A tryptophan sat on one helix of the target, a Group II intron maturase-specific domain-containing protein, in a hydrophobic patch bordered by basic side chains. The binder was a nanobody. Every structure and outcome here was computed rather than measured, and real binding may differ.

Target sequence: MFSAFLPAMGADALKAKSAEVKGWRIHLRTTMDLAELAGWMNPIIRGWMTYYGKFYRSEIYVLRRRINTYLVRWARRKFKRLRSFKRAERWWKGMLRRQPRLFAHWDWMADFLWIR

Starting nanobody: EVQLVESGGRLVRTGGSLRLSCAASGFTDYEYVMGWFRQAPGKEREVVAAINWLSGSTWHADFVKGRFTISRDNAKNTVYLQMNSLKPEDTAVYYCAAYEIPDFPGSEEDKDYWGQGTQVTVSS

Backbone model:
Amino acid sequence: MFSAFLPAMGADALKAKSAEVKGWRIHLRTTMDLAELAGWMNPIIRGWMTYYGKFYRSEIYVLRRRINTYLVRWARRKFKRLRSFKRAERWWKGMLRRQPRLFAHWDWMADFLWIR
Amino acid sequence: EVQLVESGGRLVRTGGSLRLSCAASGFTDYEYVMGWFRQAPGKEREVVAAINWLSGSTWHADFVKGRFTISRDNAKNTVYLQMNSLKPEDTAVYYCAAYEIPDFPGSEEDKDYWGQGTQVTVSS
Repeated sequence: MFSAFLPAMGADALKAKSAEVKGWRIHLRTTMDLAELAGWMNPIIRGWMTYYGKFYRSEIYVLRRRINTYLVRWARRKFKRLRSFKRAERWWKGMLRRQPRLFAHWDWMADFLWIR
Repeated sequence: EVQLVESGGRLVRTGGSLRLSCAASGFTDYEYVMGWFRQAPGKEREVVAAINWLSGSTWHADFVKGRFTISRDNAKNTVYLQMNSLKPEDTAVYYCAAYEIPDFPGSEEDKDYWGQGTQVTVSS
């Protein structure tokens, strides 16, 4: 049973997961499309959300931002028209609106539900 | 800046129904999770329901047991809480909240916004 008192995803654990995301080299996988990236990433992300998401929200939120950083870099490498920061931001926001559930971490509600 | 205004709180009898509204203004094109919280006197604030603004995905606390339903009208920038089968223990100030997620690298930090609250009182 997952417990609220399981060892925290502390600075070392977060650093280890961040290094794992870096090792995925998402930004270099420009021969894949976004759906293909989501297909292999989502099971891993869902596992992390299940294990950490209820009780380690700030830590898992940092990982969400890191994954999104690599996805934006991927888009900017793959598509010449997205080299502009402004165009990349517009594209990113448009993608979230059109396919808000494409990646498991995009339809994330745990951050809101943790005591506010 | 996002501002949230709740309305619809009033006195109702046990078993009655009520719909709360939360009108939002100042939304940017970022992602938002919106929801309803409540706080009874002497108790900690608790989340009642939430909705992802873009996806429409919803979540409801177990203690409302399908009695409450969150919904949205994106054209009006409004979130609703339909409250059915009300009980005296539902008596509380109900707050609308929005969690802004500017989820593009280089963007500012996420923020939350809160309304002033609307009183719901359920009598016997």

That tryptophan was Trp92. From the binder's CDR3 loop, Phe104 rested against it and the target's Val72, Phe85, Ala88 and Glu89. The binder's Glu31 and Asp103 formed salt bridges with target Arg64, while Asn52, Ser55 and Ser57 in CDR2 hydrogen-bonded to target Asp107. Each mutant below carried changes to the binder and was built from, and compared with, the best design so far.

In this model, L54Y appeared to leave the binder better at binding the target. Leucine at this CDR2 position had touched only target Arg97, whereas tyrosine also reached Leu96 and Pro100. The broader ring probably covered more nonpolar surface, and the change was kept.

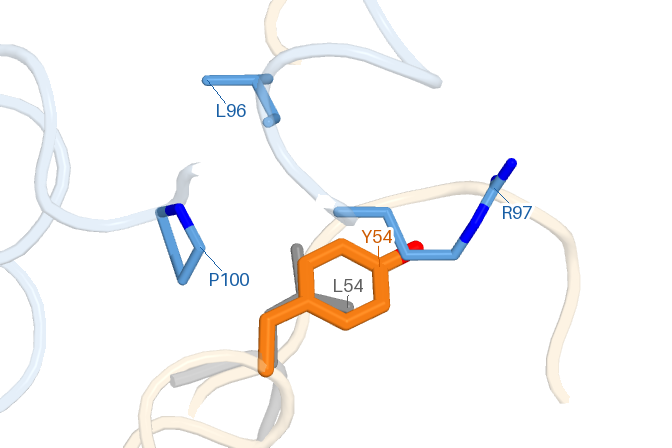
L54Y, with the old side chain in gray, the new one in orange and target Leu96, Arg97 and Pro100 in blue. Only one of the repeated predictions is pictured each time, with dashes for its possible hydrogen bonds; the description keeps to bonds found in a majority of the models.

The M34L mutant was predicted to be the weaker binder and was set aside. Methionine in CDR1 had made no lasting contact, and leucine only grazed target Trp114. Binder Trp59 gained contact with target Asp111 while Tyr54 lost target Leu96, small shifts that did not clearly explain the result.

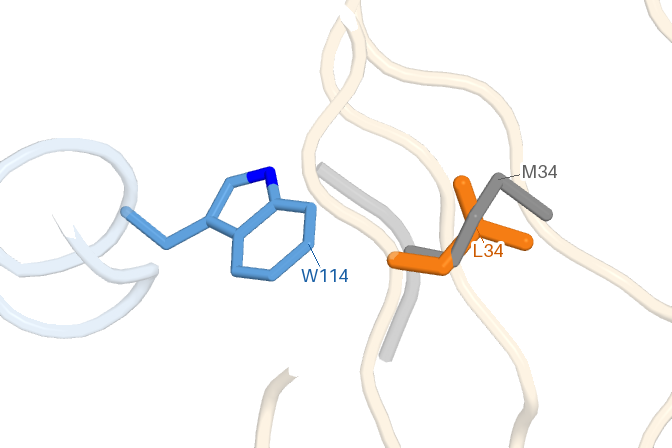
M34L beside target Trp114.

For S57W, the computed verdict was much worse binding. Serine in CDR2 had hydrogen-bonded to target Arg101 and Asp107, and with tryptophan the binder could not be placed reliably. A bulky ring probably did not suit this polar spot.

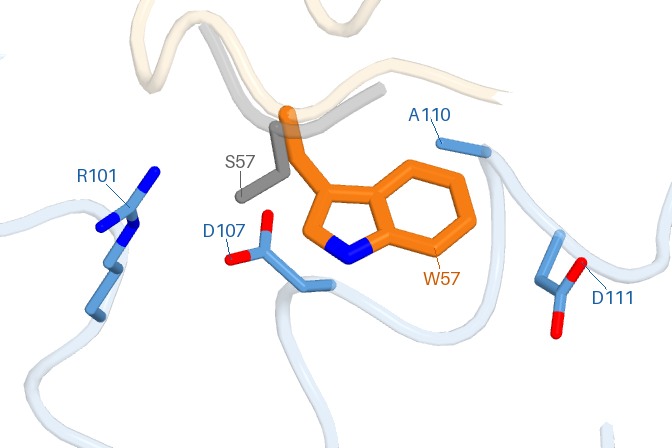
S57W with target Arg101, Asp107, Ala110 and Asp111.

The predicted binding outlook for S57T/Y99F/D103G was strongly negative, and no dependable arrangement emerged. Beforehand, binder Ser57 had bonded to target Arg101 and Asp107, Tyr99 had leaned on target Leu113, and Asp103 had held target Arg64, Asn68 and Trp92. Removing that acid was a plausible cost, but the changes could not be separated.

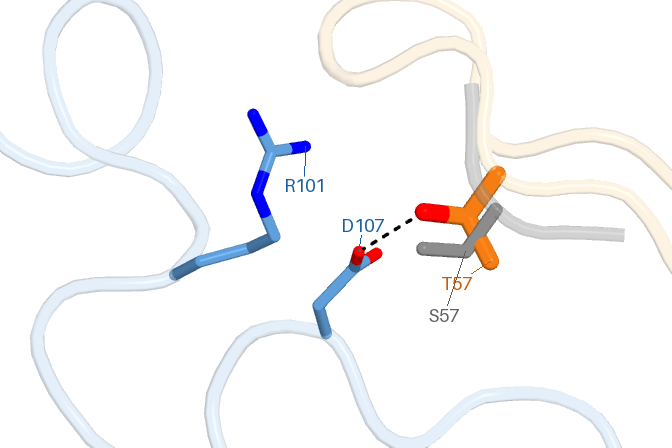
S57T with target Arg101 and Asp107.

With M34L/Y99R included, the binder was expected to underperform the best design so far, which still carried only L54Y. Arg99 in CDR3 kept tyrosine's contact with target Leu113, added a hydrogen bond to its backbone and reached Trp114, which Leu34 brushed. However, binder Tyr54 lost target Leu96 and Pro100, perhaps offsetting those gains.

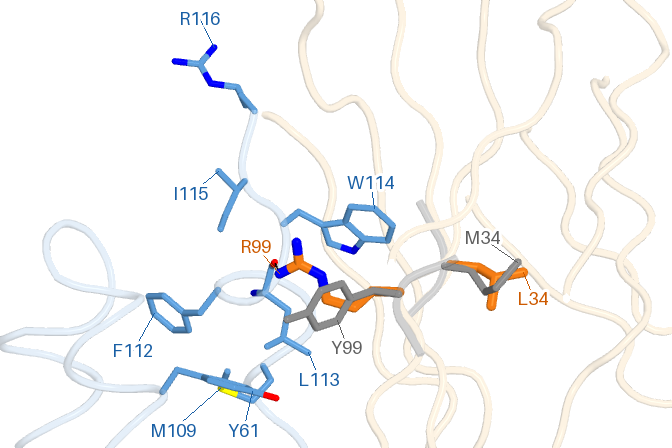
M34L/Y99R with target residues including Leu113 and Trp114.

M34L/Y99R/P102G appeared in the model to improve binding, and all three changes were carried forward. Proline in CDR3 had made no stable contact, but the backbone of Gly102 hydrogen-bonded to target Arg65, which binder Glu108 now touched too. Arg99 again bonded to the backbone of target Leu113. Only P102G distinguished this mutant from the previous one, so it earned the credit in this background, perhaps by freeing the loop to approach Arg65.

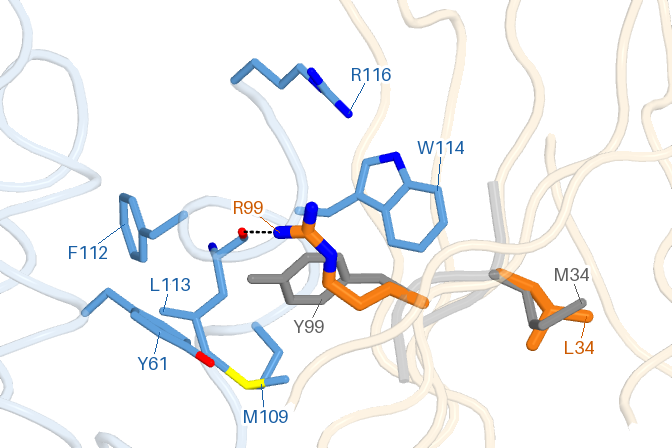
M34L/Y99R with target residues including Tyr61, Leu113 and Trp114.

The A50Y/W59H/A98I mutant was modelled as the weaker binder. In CDR2, Tyr50 met target Ala110, Asp111 and Trp114, where alanine had hardly reached, but His59 gave up most of tryptophan's packing on target Asp111 and Ile115. Position 98 stayed marginal. Binder Asp29 also lost its bonds to target Lys93 and Arg97, so filling one space may have unsettled others.

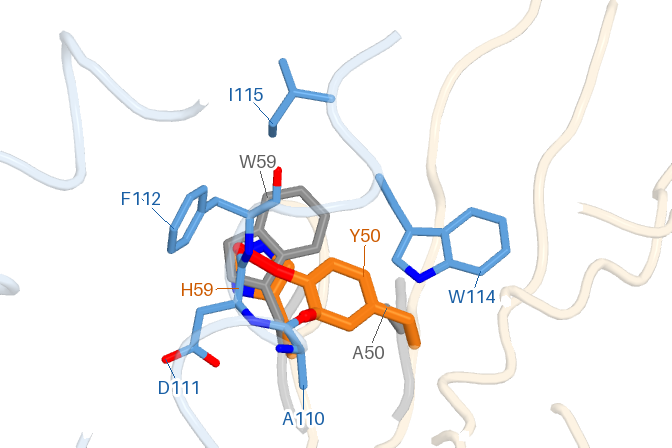
A50Y/W59H with target Ala110, Asp111, Phe112, Trp114 and Ile115.

For R99K/E109R, the computed verdict was improved binding, and both CDR3 changes were kept. Lys99 lay against target Leu113 and Trp114 without arginine's hydrogen bond. Arg109 made a backbone hydrogen bond to target Arg65, where glutamate had had no steady partner, and binder Ser107 gained a bond to target Glu89. These may have outweighed binder Asp110's lost salt bridge to Arg65, though neither change was tested alone.

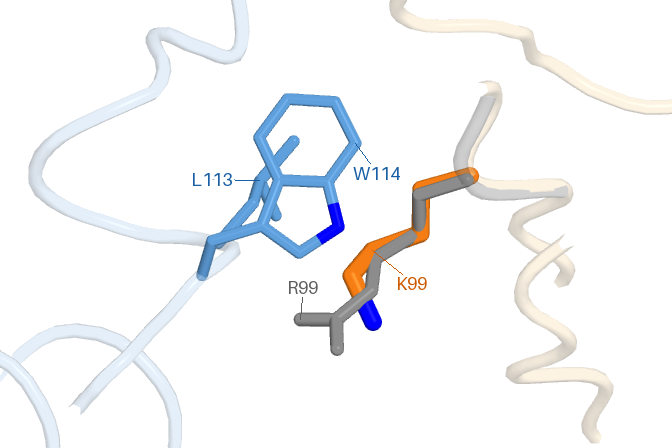
R99K with target Leu113 and Trp114.

The modelled outlook for N52L/S57F/I101V was far weaker binding. Leu52 and Phe57 traded CDR2 hydrogen bonds, including those to target Asp107, for packing on target Pro100, Arg101 and Met109. Position 101 in CDR3 moved from target Leu113 to Leu96 and Trp108 as the binder shifted and lost its CDR1 salt bridges. Greasy contacts seemed a poor substitute for directional polar ones.

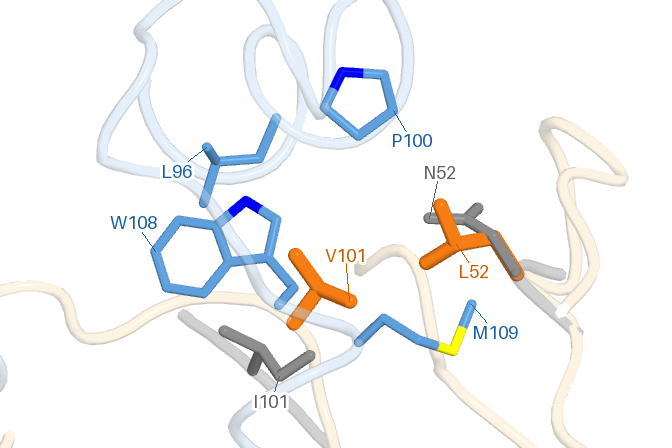
N52L/I101V with target Leu96, Pro100, Trp108 and Met109, the old binder overlaid on the new pose.

With L34M/R109D included, the binder was expected to fall far short of the best design so far. Met34 lost leucine's faint touch on target Trp114, and Asp109 lost the backbone bond to target Arg65. Binder Asp29 also switched its salt bridge from target Lys93 to Arg97. Earlier designs had tolerated both Met34 and an acid at 109, so the size of the drop was not readily explained.

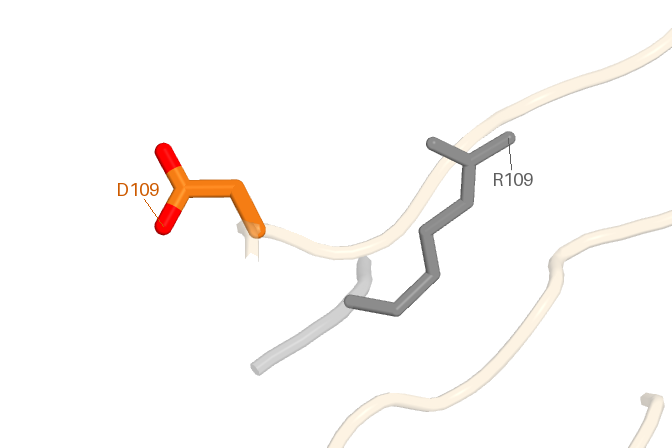
R109D, with no target residue near enough to be drawn.

In this model, D29G/Y30Q/S55R appeared to weaken binding. Arg55 in CDR2 turned serine's hydrogen bond with target Asp107 into a salt bridge and reached Trp106, but binder Ser57 lost its bond to target Arg101. In CDR1, Gly29 and Gln30 gave up the salt bridge and most of the packing on target Lys93, which may have cost more than was gained.

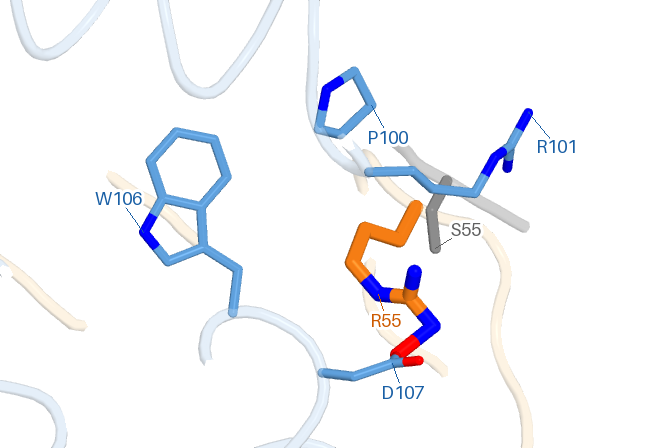
S55R with target Pro100, Arg101, Trp106 and Asp107.

The D112N mutant was predicted to bind about as well as the best design so far and was not adopted. Aspartate in CDR3 had skimmed target Trp114, while asparagine settled against Ile115. Binder Val33 and Phe37 left target Trp114 for Phe112, suggesting an even exchange of hydrophobic contacts.

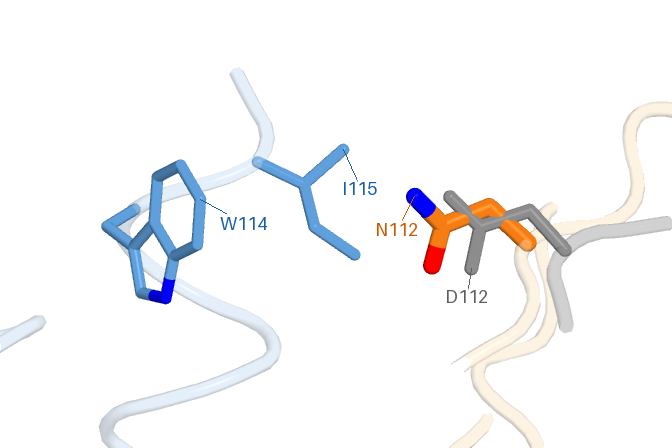
D112N with target Trp114 and Ile115.

For S57T/F104V, the computed verdict was sharply worsened binding. Thr57 preserved serine's hydrogen bonds, but Val104 touched only target Glu89 and Lys93, abandoning Val72, Phe85, Ala88 and Trp92. Valine was probably too small to cover this patch, although S57T was never tested alone and could have contributed.

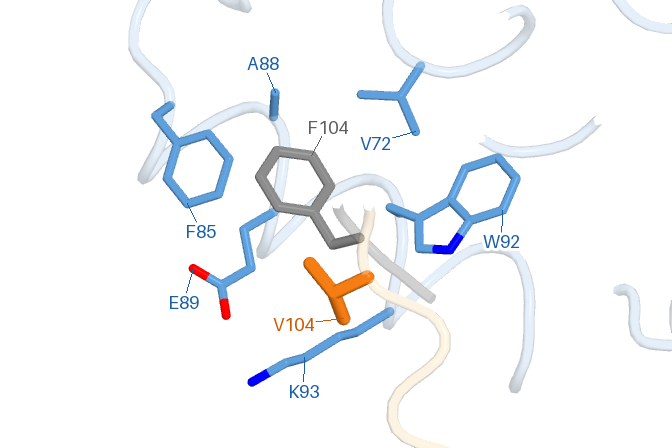
F104V with target Val72, Phe85, Ala88, Glu89, Trp92 and Lys93.

The predicted binding outlook for E31S/G106T was strongly negative. Ser31 in CDR1 lost glutamate's salt bridge to target Arg64 and most of its contact with Leu96. Thr106, like glycine, scarcely met target Phe85, yet nearby binder Ser107 and Arg109 lost their hydrogen bonds. Either the missing charge or a disturbed CDR3 could have been responsible.

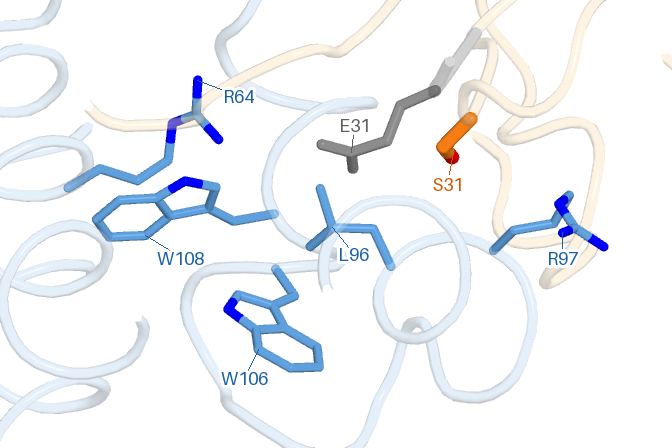
E31S with target residues including Arg64 and Leu96.

With A98V included, the binder was expected to track the best design so far closely. Both side chains, at the base of CDR3, only brushed target Trp114, and no other contact changed. Alanine stayed.

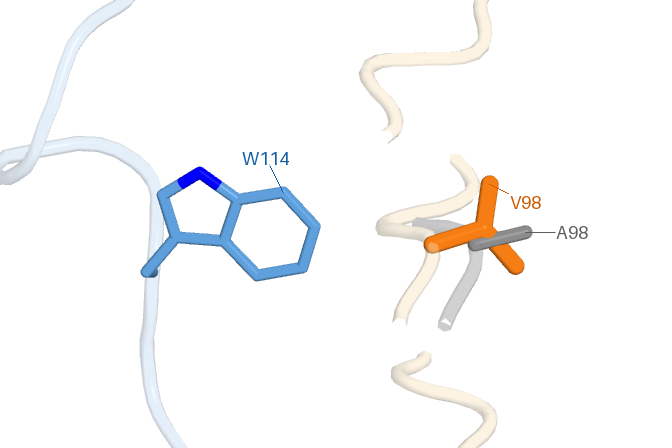
A98V beside target Trp114.

K99V/D103H appeared in the model to leave binding far worse. His103 lost aspartate's salt bridges to target Arg64 and Arg65 and its hydrogen bond to Asn68, merely grazing Trp92. The binder shifted, and Val99 met target Phe112 and Ile115 in place of Leu113 and Trp114. The lost acid was a likely cause, consistent with the mutant containing D103G, though neither isolated it.

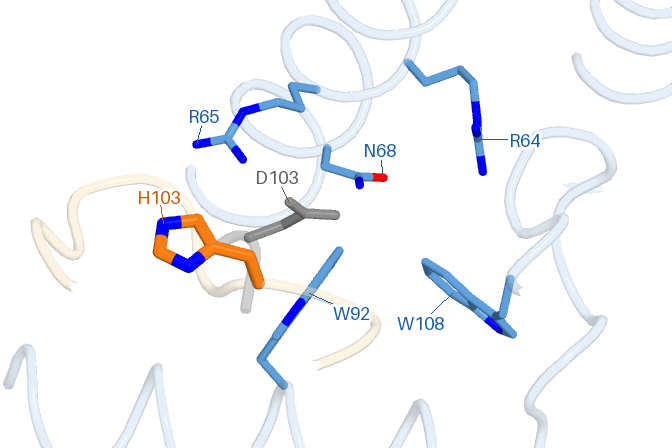
D103H with target Arg64, Arg65, Asn68, Trp92 and Trp108.

The best design overall carried M34L/L54Y/Y99K/P102G/E109R. It was predicted to bind far better than the starting nanobody, with moderate confidence in its modelled interface.

Final sequence: EVQLVESGGRLVRTGGSLRLSCAASGFTDYEYVLGWFRQAPGKEREVVAAINWYSGSTWHADFVKGRFTISRDNAKNTVYLQMNSLKPEDTAVYYCAAKEIGDFPGSERDKDYWGQGTQVTVSS

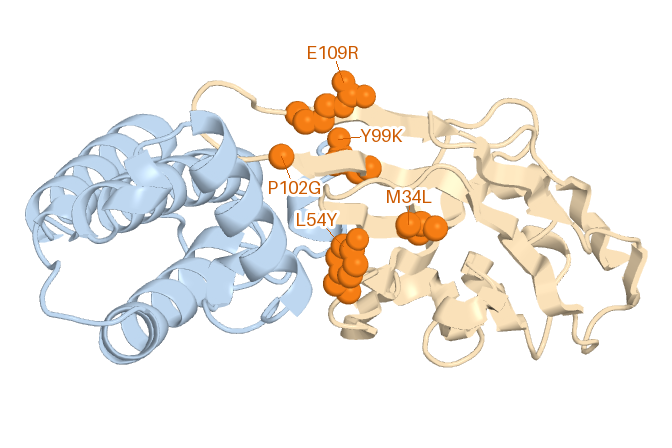
The whole final complex, with the target in pale blue, the binder in pale orange and side chains that differ from the start as orange spheres.

Against this target, the predictions favored an aromatic ring at binder position 104 for the patch around target Trp92, acids at 31 and 103 for target Arg64 and, in Asp103's case, Arg65, and Asp29 with Tyr30 for target Lys93. In CDR2, they favored small polar side chains at 52, 55 and 57 around target Asp107, with tyrosine at 54 over target Arg97. In CDR3, they favored glycine at 102 and, as a pair, the long side chain of Lys99 across target Leu113 and Trp114 and Arg109 beside target Arg65. They disfavored mutants that put a bulky ring at 57, shrank Phe104 or removed the acids at 29, 31 or 103, even when new contacts appeared elsewhere.